# Mutating a minibinder against an ABM domain-containing protein

The target is an ABM domain-containing protein from Actinomycetes.

Target sequence: MSFVVVARYRVRPGATDQVLALLDEMAAASRKEPGNRRYRVHQGVEDPRTVVLYEEYDSEADFTAHCASDHFRRLVLEGVVPLLESRDVVRLDPREEVTA

Starting minibinder: SEELYKKRFGKAYKILVNAIKNAGKAFNNKEKADELLKKIYKFAEKSDKPPSKKEVNKLASKIMDEVNDIIDEKIKELKEKEKKKR

In silico complex, binder last:
């Protein structure tokens, strides 16, 4: 079983390109973490200032390690966070898939 | 104090402590970071034995909720500063 994080960011007007660039760098660094399974950046179709991250880790402890990393501090806390109007982050246990 | 917690509680607490310190560094908010660290230290002081994995996970989830609150408060603070500049 994996551990899933979905983050929805509302980016300040005029800052979307910068946030996307920081998150592309963050995705590359995150995929190098031993406990990261996936880090995918999405931009809203109807509202380009909406940015959604899908993240997947081997465990919740691996997500905590992600938040403890130097690249999280530099790119997310010091880079992206000052450019947001708001965010909503949910930590999720995946349900078992029902096969057809 | 930190050395004692590493000895008693292993890598799980070290990771949580580092996540707290990241938020403290990023926002220059040592006071709030120290407040959260005290909660970890008090939890460790209540037991002569290493806590169970379930107990550690429950503490970690609670502390990470508070770290997320610090981040969200920073976003709100910066949004209010932007409004005052207009």
């Amino acid at each position: 079983m994996s551990f899933v994080v979905v983050a929805r960011y509302r980016v300040r007007p005029g800052a979307t390109d910068q946030v996307l660039a920081l998150l592309d760098e963050m995705a590359a660094a995150s995929r190098k973490e031993p406990g990261n399974r996936r880090y995918r950046v999405h931009q809203g179709v109807e509202d380009p200032r909406t940015v959604v991250l899908y993240e997947e880790y081997d465990s919740e402890a691996d997500f905590t390690a992600h938040c403890a990393s130097d690249h999280f501090r530099r790119l997310v806390l010091e880079g992206v966070v000052p450019l947001l109007e708001s965010r909503d982050v949910v930590r999720l246990d995946p349900r078992e898939e029902v096969t057809a | 104090s930190e050395e004692l917690y590493k000895k008693r509680f292993g890598k799980a607490y070290k990771i949580l402590v580092n996540a707290i310190k990241n938020a403290g560094k990023a926002f220059n908010n040592k006071e709030k970071a120290d407040e959260l660290l005290k909660k970890i230290y008090k939890f460790a002081e209540k037991s002569d034995k290493p806590p169970s994995k379930k107990e550690v996970n429950k503490l970690a989830s609670k502390i990470m909720d508070e770290v997320n609150d610090i981040i969200d408060e920073k976003i709100k603070e910066l949004k209010e500063k932007e409004k005052k500049k207009r």

All structures and binding effects described here are predicted by computation, and none is measured.

## Round 1: Ala19

The starting design, which serves as the first reference, receives the mutation alanine 19 to serine. Ala19, in binder helix 2, rests against the target's Cys67 and Ala68. The change is predicted to be damaging and is dropped. Serine only grazes those residues and target Thr64, which suggests that a hydroxyl suits this small nonpolar contact poorly.

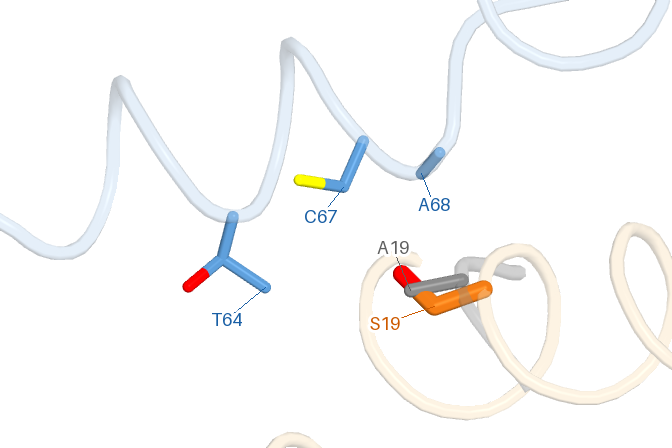
Alanine 19 to serine near target Thr64, Cys67 and Ala68, with the old side chain gray, the new one orange and target residues blue. These views use one predicted model apiece and draw its polar contacts as dashes; some don't hold up in repeat predictions, and the text doesn't count them.

## Round 2: Asn22, Ile75 and Lys79

This round combines asparagine 22 to tyrosine, isoleucine 75 to tyrosine and lysine 79 to asparagine. Asn22, in helix 2, hydrogen bonds to the target backbone at Cys67, Ala68 and Ser69. In helix 4, Ile75 lies against target Val81, Leu84, Glu85 and Arg87, while Lys79 just reaches Glu85.

The combination is predicted to be severely damaging, and the reference stands. The binder can no longer be placed reliably on the target. Either tyrosine may be too large for its site, but the three effects cannot be separated.

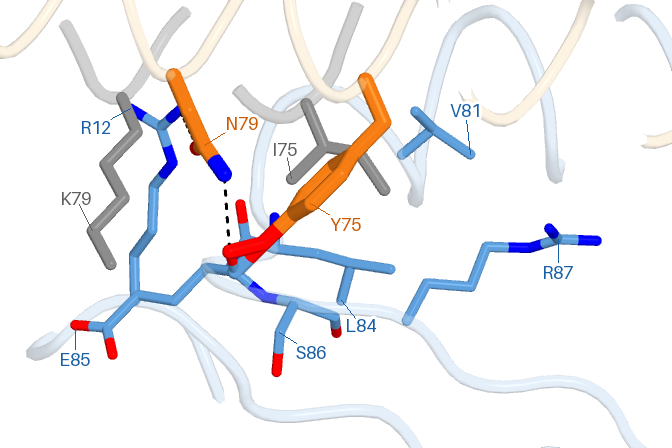
Isoleucine 75 to tyrosine and lysine 79 to asparagine, with target residues including Val81, Leu84, Glu85 and Arg87.

## Round 3: Glu82

The mutation is glutamate 82 to glutamine. Glu82, late in helix 4, leans on target Arg12 and forms a salt bridge with it. The swap is predicted to be neutral and is not kept. Glutamine hydrogen bonds to the same arginine, so a charge seems unnecessary here.

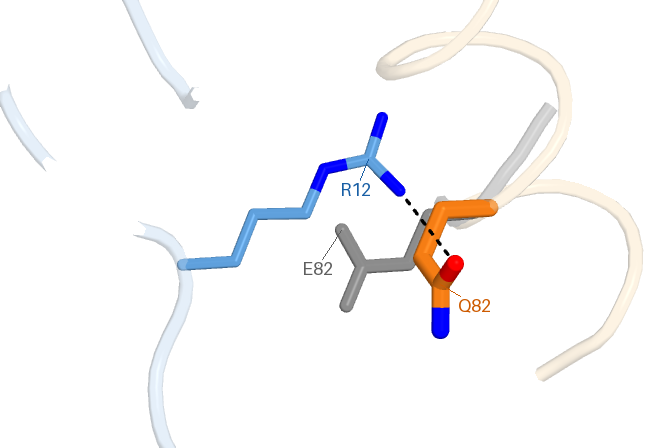
Glutamate 82 to glutamine beside target Arg12.

## Round 4: Ile15

Isoleucine 15 to proline alters a helix 2 residue that sits against target Thr64 and Ala65. Predicted to be advantageous, this design becomes the reference.

Pro15 only brushes target Thr64, Ala65 and Ala68, but the binder's neighboring Leu16 now meets Thr64. Proline restricts the backbone and may adjust how this stretch of helix approaches the target, so the benefit could lie more in geometry than in its own contacts.

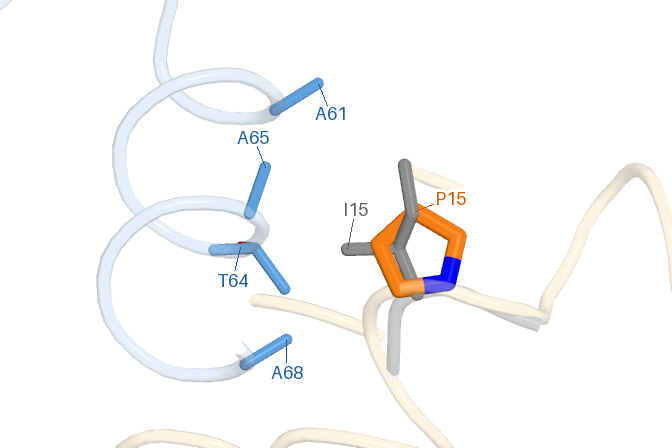
Isoleucine 15 to proline, with target Ala61, Thr64, Ala65 and Ala68.

## Round 5: Ile71

In helix 4, isoleucine 71 to phenylalanine replaces a side chain that touches target Leu77, Val81 and Arg87. The prediction is that this is damaging, so isoleucine stays. The ring keeps Leu77 and Arg87 and reaches target Phe72, but loses Val81. A branched aliphatic group probably fits this surface better than a larger, flat one.

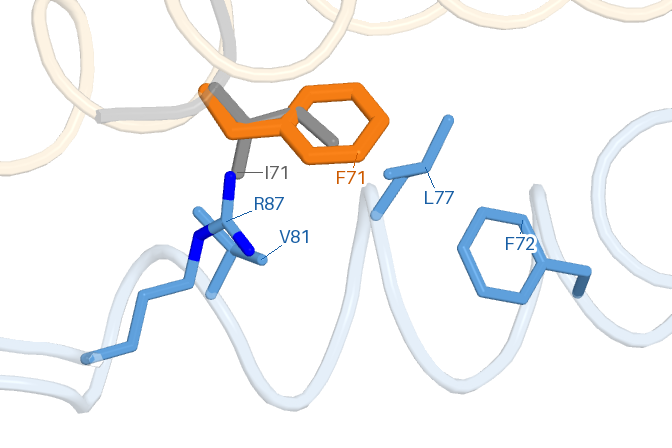
Isoleucine 71 to phenylalanine among target Phe72, Leu77, Val81 and Arg87.

## Round 6: Ile75

Isoleucine 75 to aspartate changes the helix 4 residue that covers target Val81, Leu84, Glu85 and Arg87. It is predicted to be highly damaging and is discarded. No dependable bound arrangement emerges. A likely reason is the cost of stripping water from a carboxylate to set it against valine and leucine, with the target's acidic Glu85 close by.

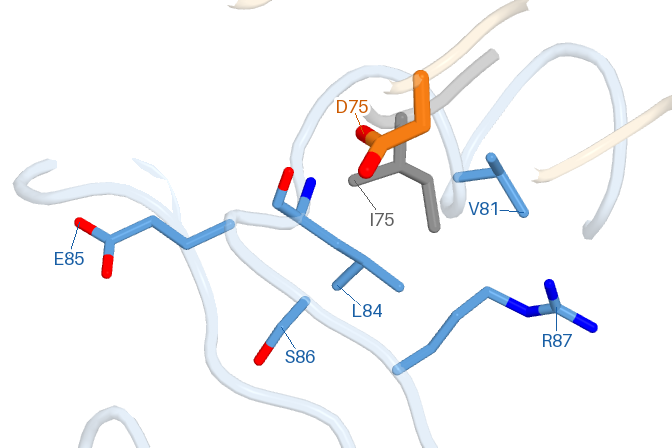
Isoleucine 75 to aspartate, with target Val81, Leu84, Glu85, Ser86 and Arg87.

## Round 7: Lys25

Lysine 25 to glutamate reverses a charge in helix 2, where Lys25 lies alongside target Arg73 although both are positive. The reversal is predicted to be tolerated, without benefit, and the reference is unchanged. Glu25 stays against Arg73 and forms a salt bridge. Water may screen these charges enough that neither repulsion nor attraction counts for much.

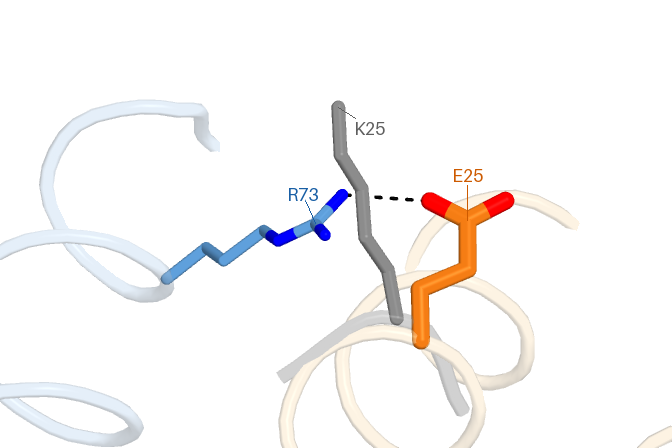
Lysine 25 to glutamate next to target Arg73.

## Round 8: Asn22, Met64 and Glu82

The mutations are asparagine 22 to tryptophan, methionine 64 to tryptophan and glutamate 82 to glutamine. Asn22 bonds to the target backbone from Cys67 to Ser69, Met64 in helix 4 touches target Cys67, and Glu82 pairs with target Arg12.

Together they are predicted to be severely damaging, and none is kept. The modelled complex is too uncertain to assign contacts. Since Gln82 alone is neutral in round 3, suspicion falls on one or both tryptophans, which may crowd the surface around target Cys67.

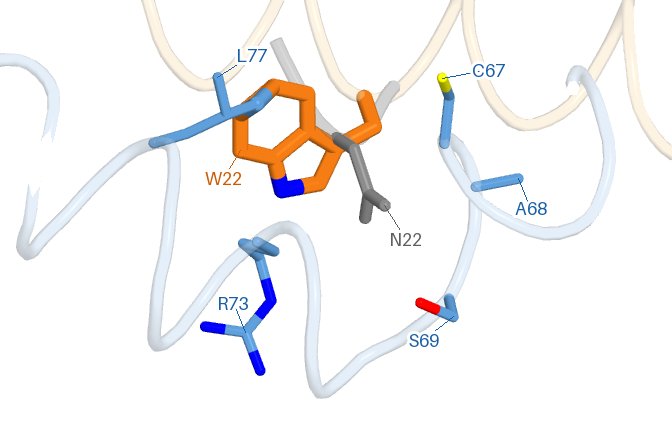
Asparagine 22 to tryptophan, with target Cys67, Ala68, Ser69, Arg73 and Leu77.

## Round 9: Ile70

Isoleucine 70 to tryptophan affects a helix 4 position with no lasting target contact. The mutation is predicted to be advantageous and joins Pro15 in the reference.

Trp70 does not engage the target either. Elsewhere, binder Lys79 and Glu82 settle against target Glu85 and Arg12, respectively, and the charge of binder Lys25 moves away from target Arg73. Binder Phe27 and Ile71 lose touch with target Val81. The tryptophan may shift the binder's helices, but these mixed changes do not clearly explain the gain.

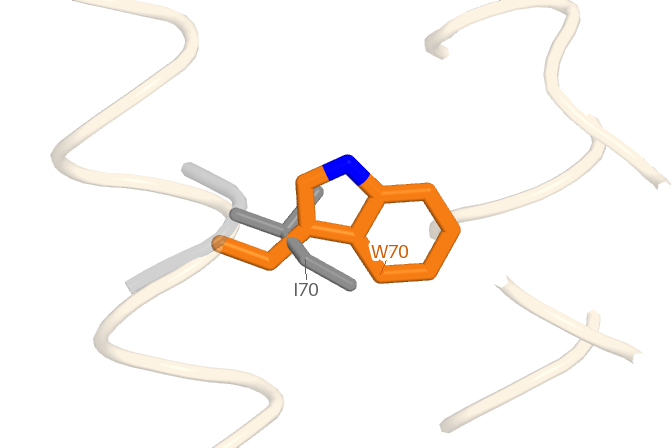
Isoleucine 70 to tryptophan, with no target residue near enough to draw.

## Round 10: Glu82

Glutamate 82 to aspartate shortens the side chain that rests on and pairs with target Arg12. The predicted effect is neutral, so Glu82 remains. Aspartate preserves the salt bridge, and binder Leu78 gains a backbone hydrogen bond to Arg12. The long, flexible arginine can probably adapt to several polar partners.

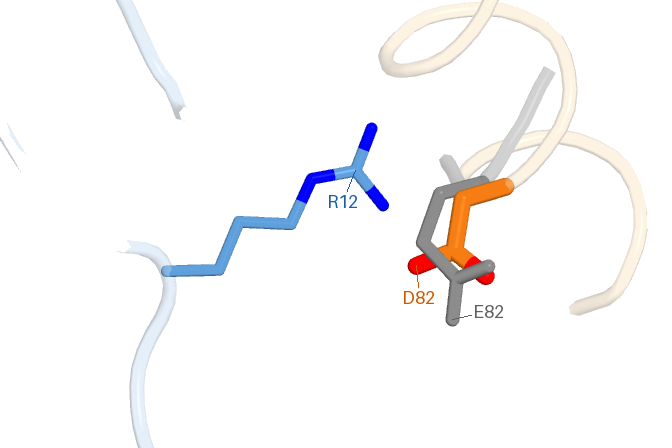
Glutamate 82 to aspartate beside target Arg12.

## Round 11: Ala26

Alanine 26 to asparagine enlarges a helix 2 residue tucked against target Leu77 and Glu78. This is predicted to be very damaging and is not carried forward.

Asn26 touches target Arg73 and Leu77, while contacts disappear along the helix. Binder Asn18 leaves target Ala68, and binder Ala19 and Asn22 lose their packing and hydrogen bond, respectively, to target Cys67. The larger side chain seems to lever helix 2 away.

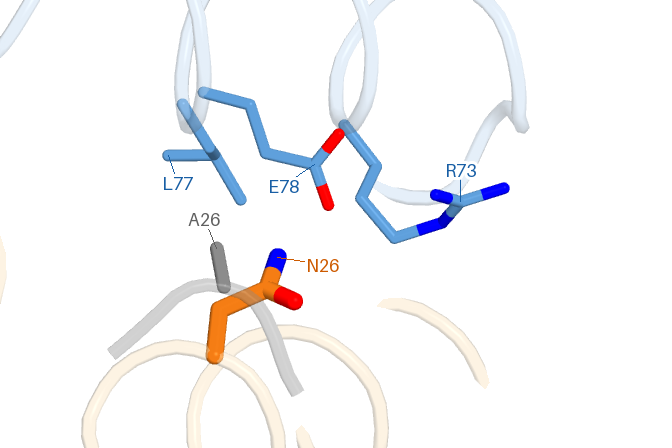
Alanine 26 to asparagine, with target Arg73, Leu77 and Glu78.

## Round 12: Ala26

Alanine 26 to threonine puts a branched side chain at the same contact with target Leu77 and Glu78. It is predicted to be damaging, though less so than asparagine, and alanine stays.

Thr26 keeps both neighbors and hydrogen bonds to target Arg73, and binder Ser61 gains a bond to target Arg91. However, the same helix 2 contacts vanish as in round 11, and binder Lys25 brings its charge near Arg73. Space at this position appears to matter more than added hydrogen bonds.

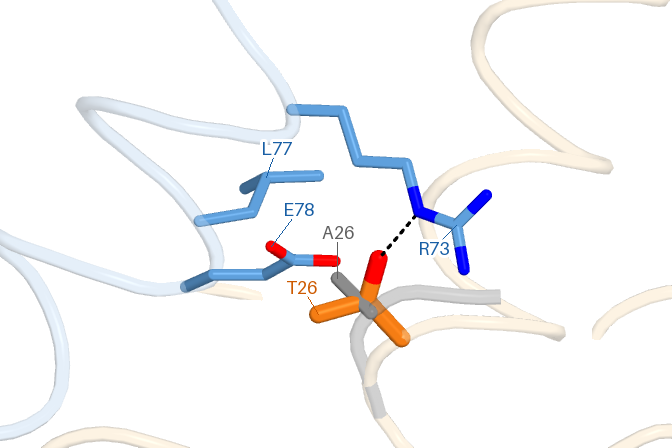
Alanine 26 to threonine, with target Arg73, Leu77 and Glu78.

## Round 13: Pro15

Proline 15 to leucine replaces a residue that now rests on target Thr64 and Ala65. Leucine is predicted to be tolerated but no better, and the reference keeps proline. Leu15 holds both contacts and adds target Ala61. Its wider reach may offset whatever proline contributes to backbone shape.

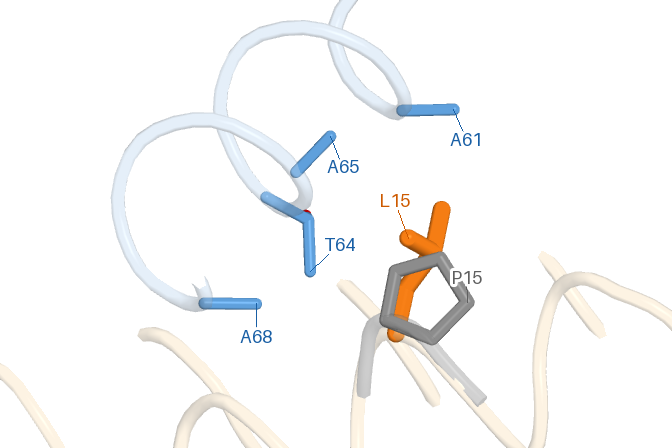
Proline 15 to leucine near target Ala61, Thr64, Ala65 and Ala68.

## Round 14: Met64

Methionine 64 to glutamate introduces a charge where helix 4 lies against target Thr64 and Cys67. The mutation is predicted to be damaging and is set aside.

Glu64 forms a salt bridge with target Arg91 and a hydrogen bond with Thr64, but gives up Cys67 and sits near the target's negative Glu60. Binder Ser61 loses its bond to Glu60, and binder Pro15 and Asn18 part from target Ala65 and Ala68. Repulsion and lost packing probably outweigh the new polar contacts.

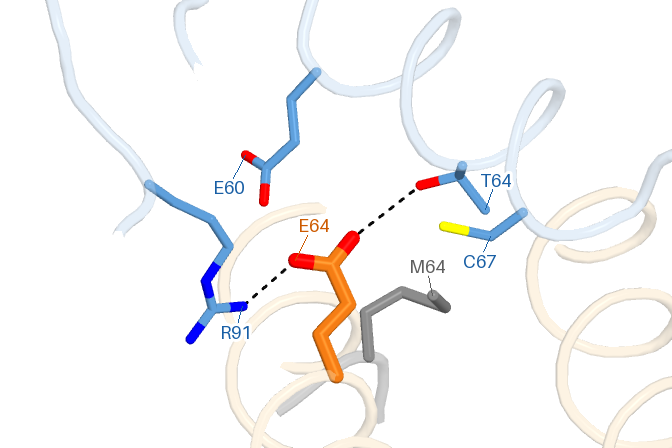
Methionine 64 to glutamate among target Glu60, Thr64, Cys67 and Arg91.

## Round 15: Pro50, Pro51 and Lys62

Proline 50 to lysine and proline 51 to leucine, both in a loop, accompany lysine 62 to glutamate in helix 4. None of the original residues consistently touches the target. The set is predicted to be neutral and is not adopted. The replacements also stay out of the interface, which likely explains why little changes.

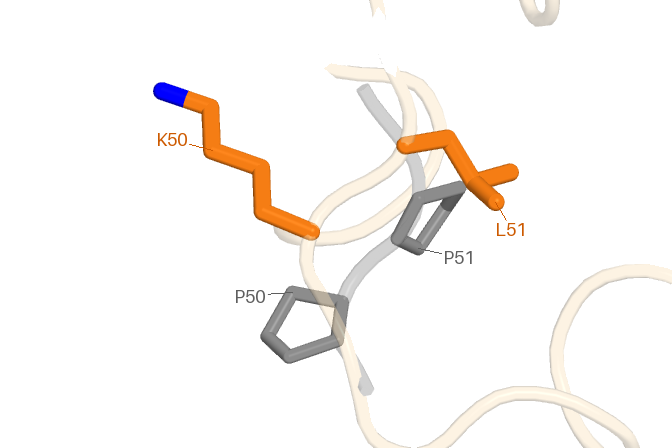
Proline 50 to lysine and proline 51 to leucine, with no target residue close enough to show.

## Round 16: Leu4, Asn18 and Leu59

This round brings leucine 4 to phenylalanine in helix 1, asparagine 18 to glycine in helix 2 and leucine 59 to phenylalanine in helix 4. Only Asn18 has a steady target contact, with Ala68. The trio is predicted to be advantageous, and all three enter the reference.

Gly18 scarcely reaches Ala68, and neither phenylalanine engages the target, so the contacts do not explain the result. Better packing within the binder or less crowding at position 18 is possible, but no single mutation can be credited.

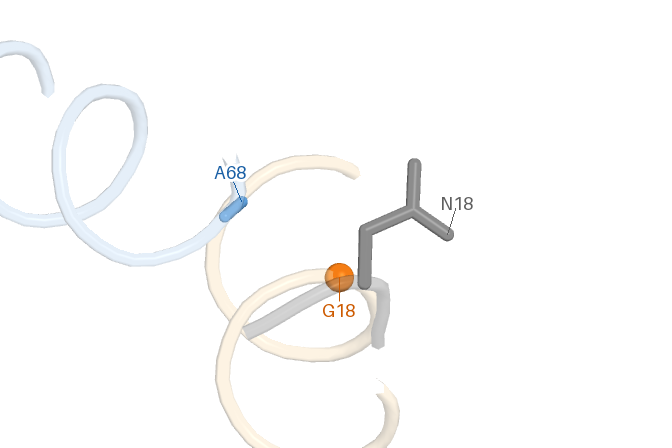
Asparagine 18 to glycine beside target Ala68.

## Round 17: Asn68

Asparagine 68 to aspartate adds a charge to a helix 4 residue that hydrogen bonds with target Arg87. It is predicted to be tolerated, with no gain, and Asn68 stays. Aspartate retains the backbone hydrogen bond and exchanges the other for a salt bridge, while binder Leu78 gains a backbone bond to target Arg12. Because binder Asp72 already pairs with Arg87, another carboxylate may add little.

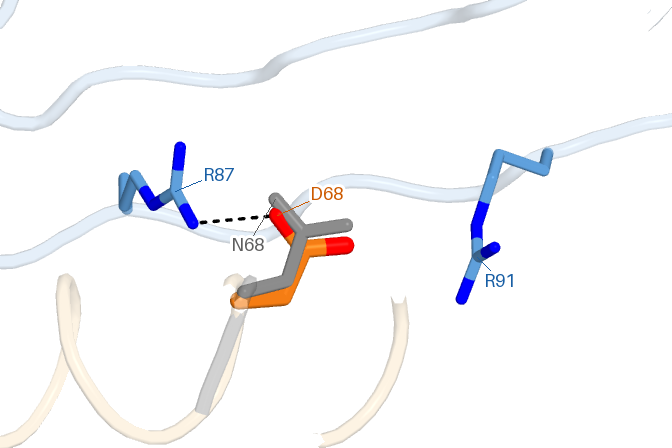
Asparagine 68 to aspartate, with target Arg87 and Arg91.

## Round 18: Pro15

Proline 15 to leucine returns on the updated reference, where Pro15 still meets target Thr64 and Ala65. The prediction is again neutral, and proline is retained. Leucine extends to target Ala61 as before, and the bond between binder Leu78 and target Arg12 appears. This site seems able to accept differently shaped nonpolar residues.

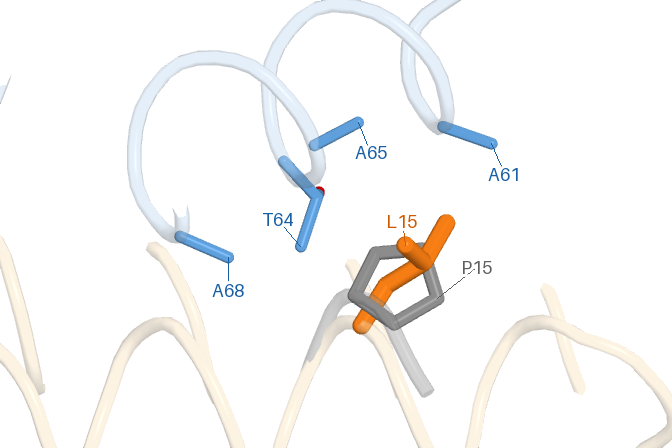
Proline 15 to leucine, with target Ala61, Thr64, Ala65 and Ala68.

## Round 19: Glu31

Glutamate 31 to lysine reverses a charge in helix 3, at a position without a stable target contact. The mutation is predicted to be neutral, leaving the reference as it is. Lys31 also finds no target partner. The bond between binder Leu78 and target Arg12 forms once more, and its recurrence in neutral rounds suggests that it contributes little.

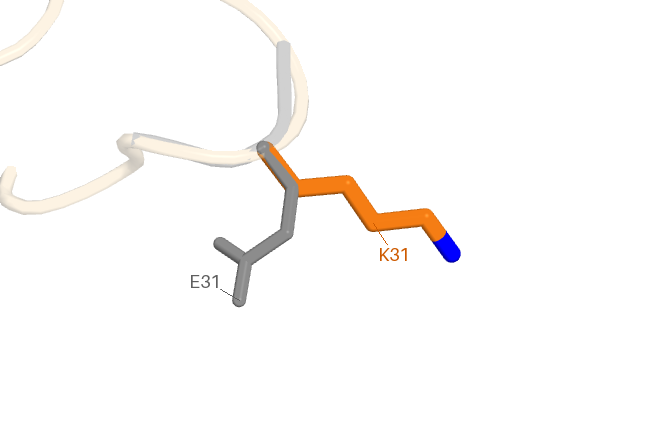
Glutamate 31 to lysine, with no target residue within drawing range.

## The final design

The best design is the reference from round 16, which carries Phe4, Pro15, Gly18, Phe59 and Trp70. Together these mutations are predicted to be strongly advantageous over the start, and the interface is modelled with confidence.

Final sequence: SEEFYKKRFGKAYKPLVGAIKNAGKAFNNKEKADELLKKIYKFAEKSDKPPSKKEVNKFASKIMDEVNDWIDEKIKELKEKEKKKR

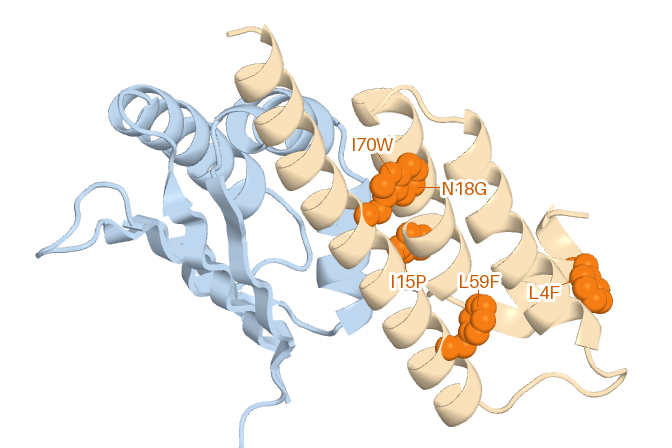
The final complex, with the target pale blue, the binder pale orange and side chains that differ from the start as orange spheres.

## What this target wants from a binder

The predictions favor an interface carried by binder helices 2 and 4. Helix 2 does best with alanine at position 19, against target Cys67 and Ala68, and at position 26, against target Leu77. Between them, Asn22 supplies hydrogen bonds to the target backbone, although its importance is never tested alone. Position 15 accepts proline or leucine.

On helix 4, the predictions favor nonpolar, nonaromatic side chains: Met64 against target Thr64 and Cys67, Ile71 against target Leu77, and Ile75 against target Val81 and Leu84. Polar residues meet the target's arginines, with Asp65 at Arg91 and both Asn68 and Asp72 at Arg87. Position 68 also accepts aspartate, and position 82 takes glutamate, aspartate or glutamine. Residues outside the interface can matter too, as Trp70 suggests.

New salt bridges bring no predicted gain at positions 25, 64 or 68. The predictions argue most strongly against aspartate at 75 and asparagine at 26, and also against threonine at 26, serine at 19, glutamate at 64 and phenylalanine at 71. Large aromatics at 22, 64 and 75 are suspect as well, though that evidence comes only from combined mutations.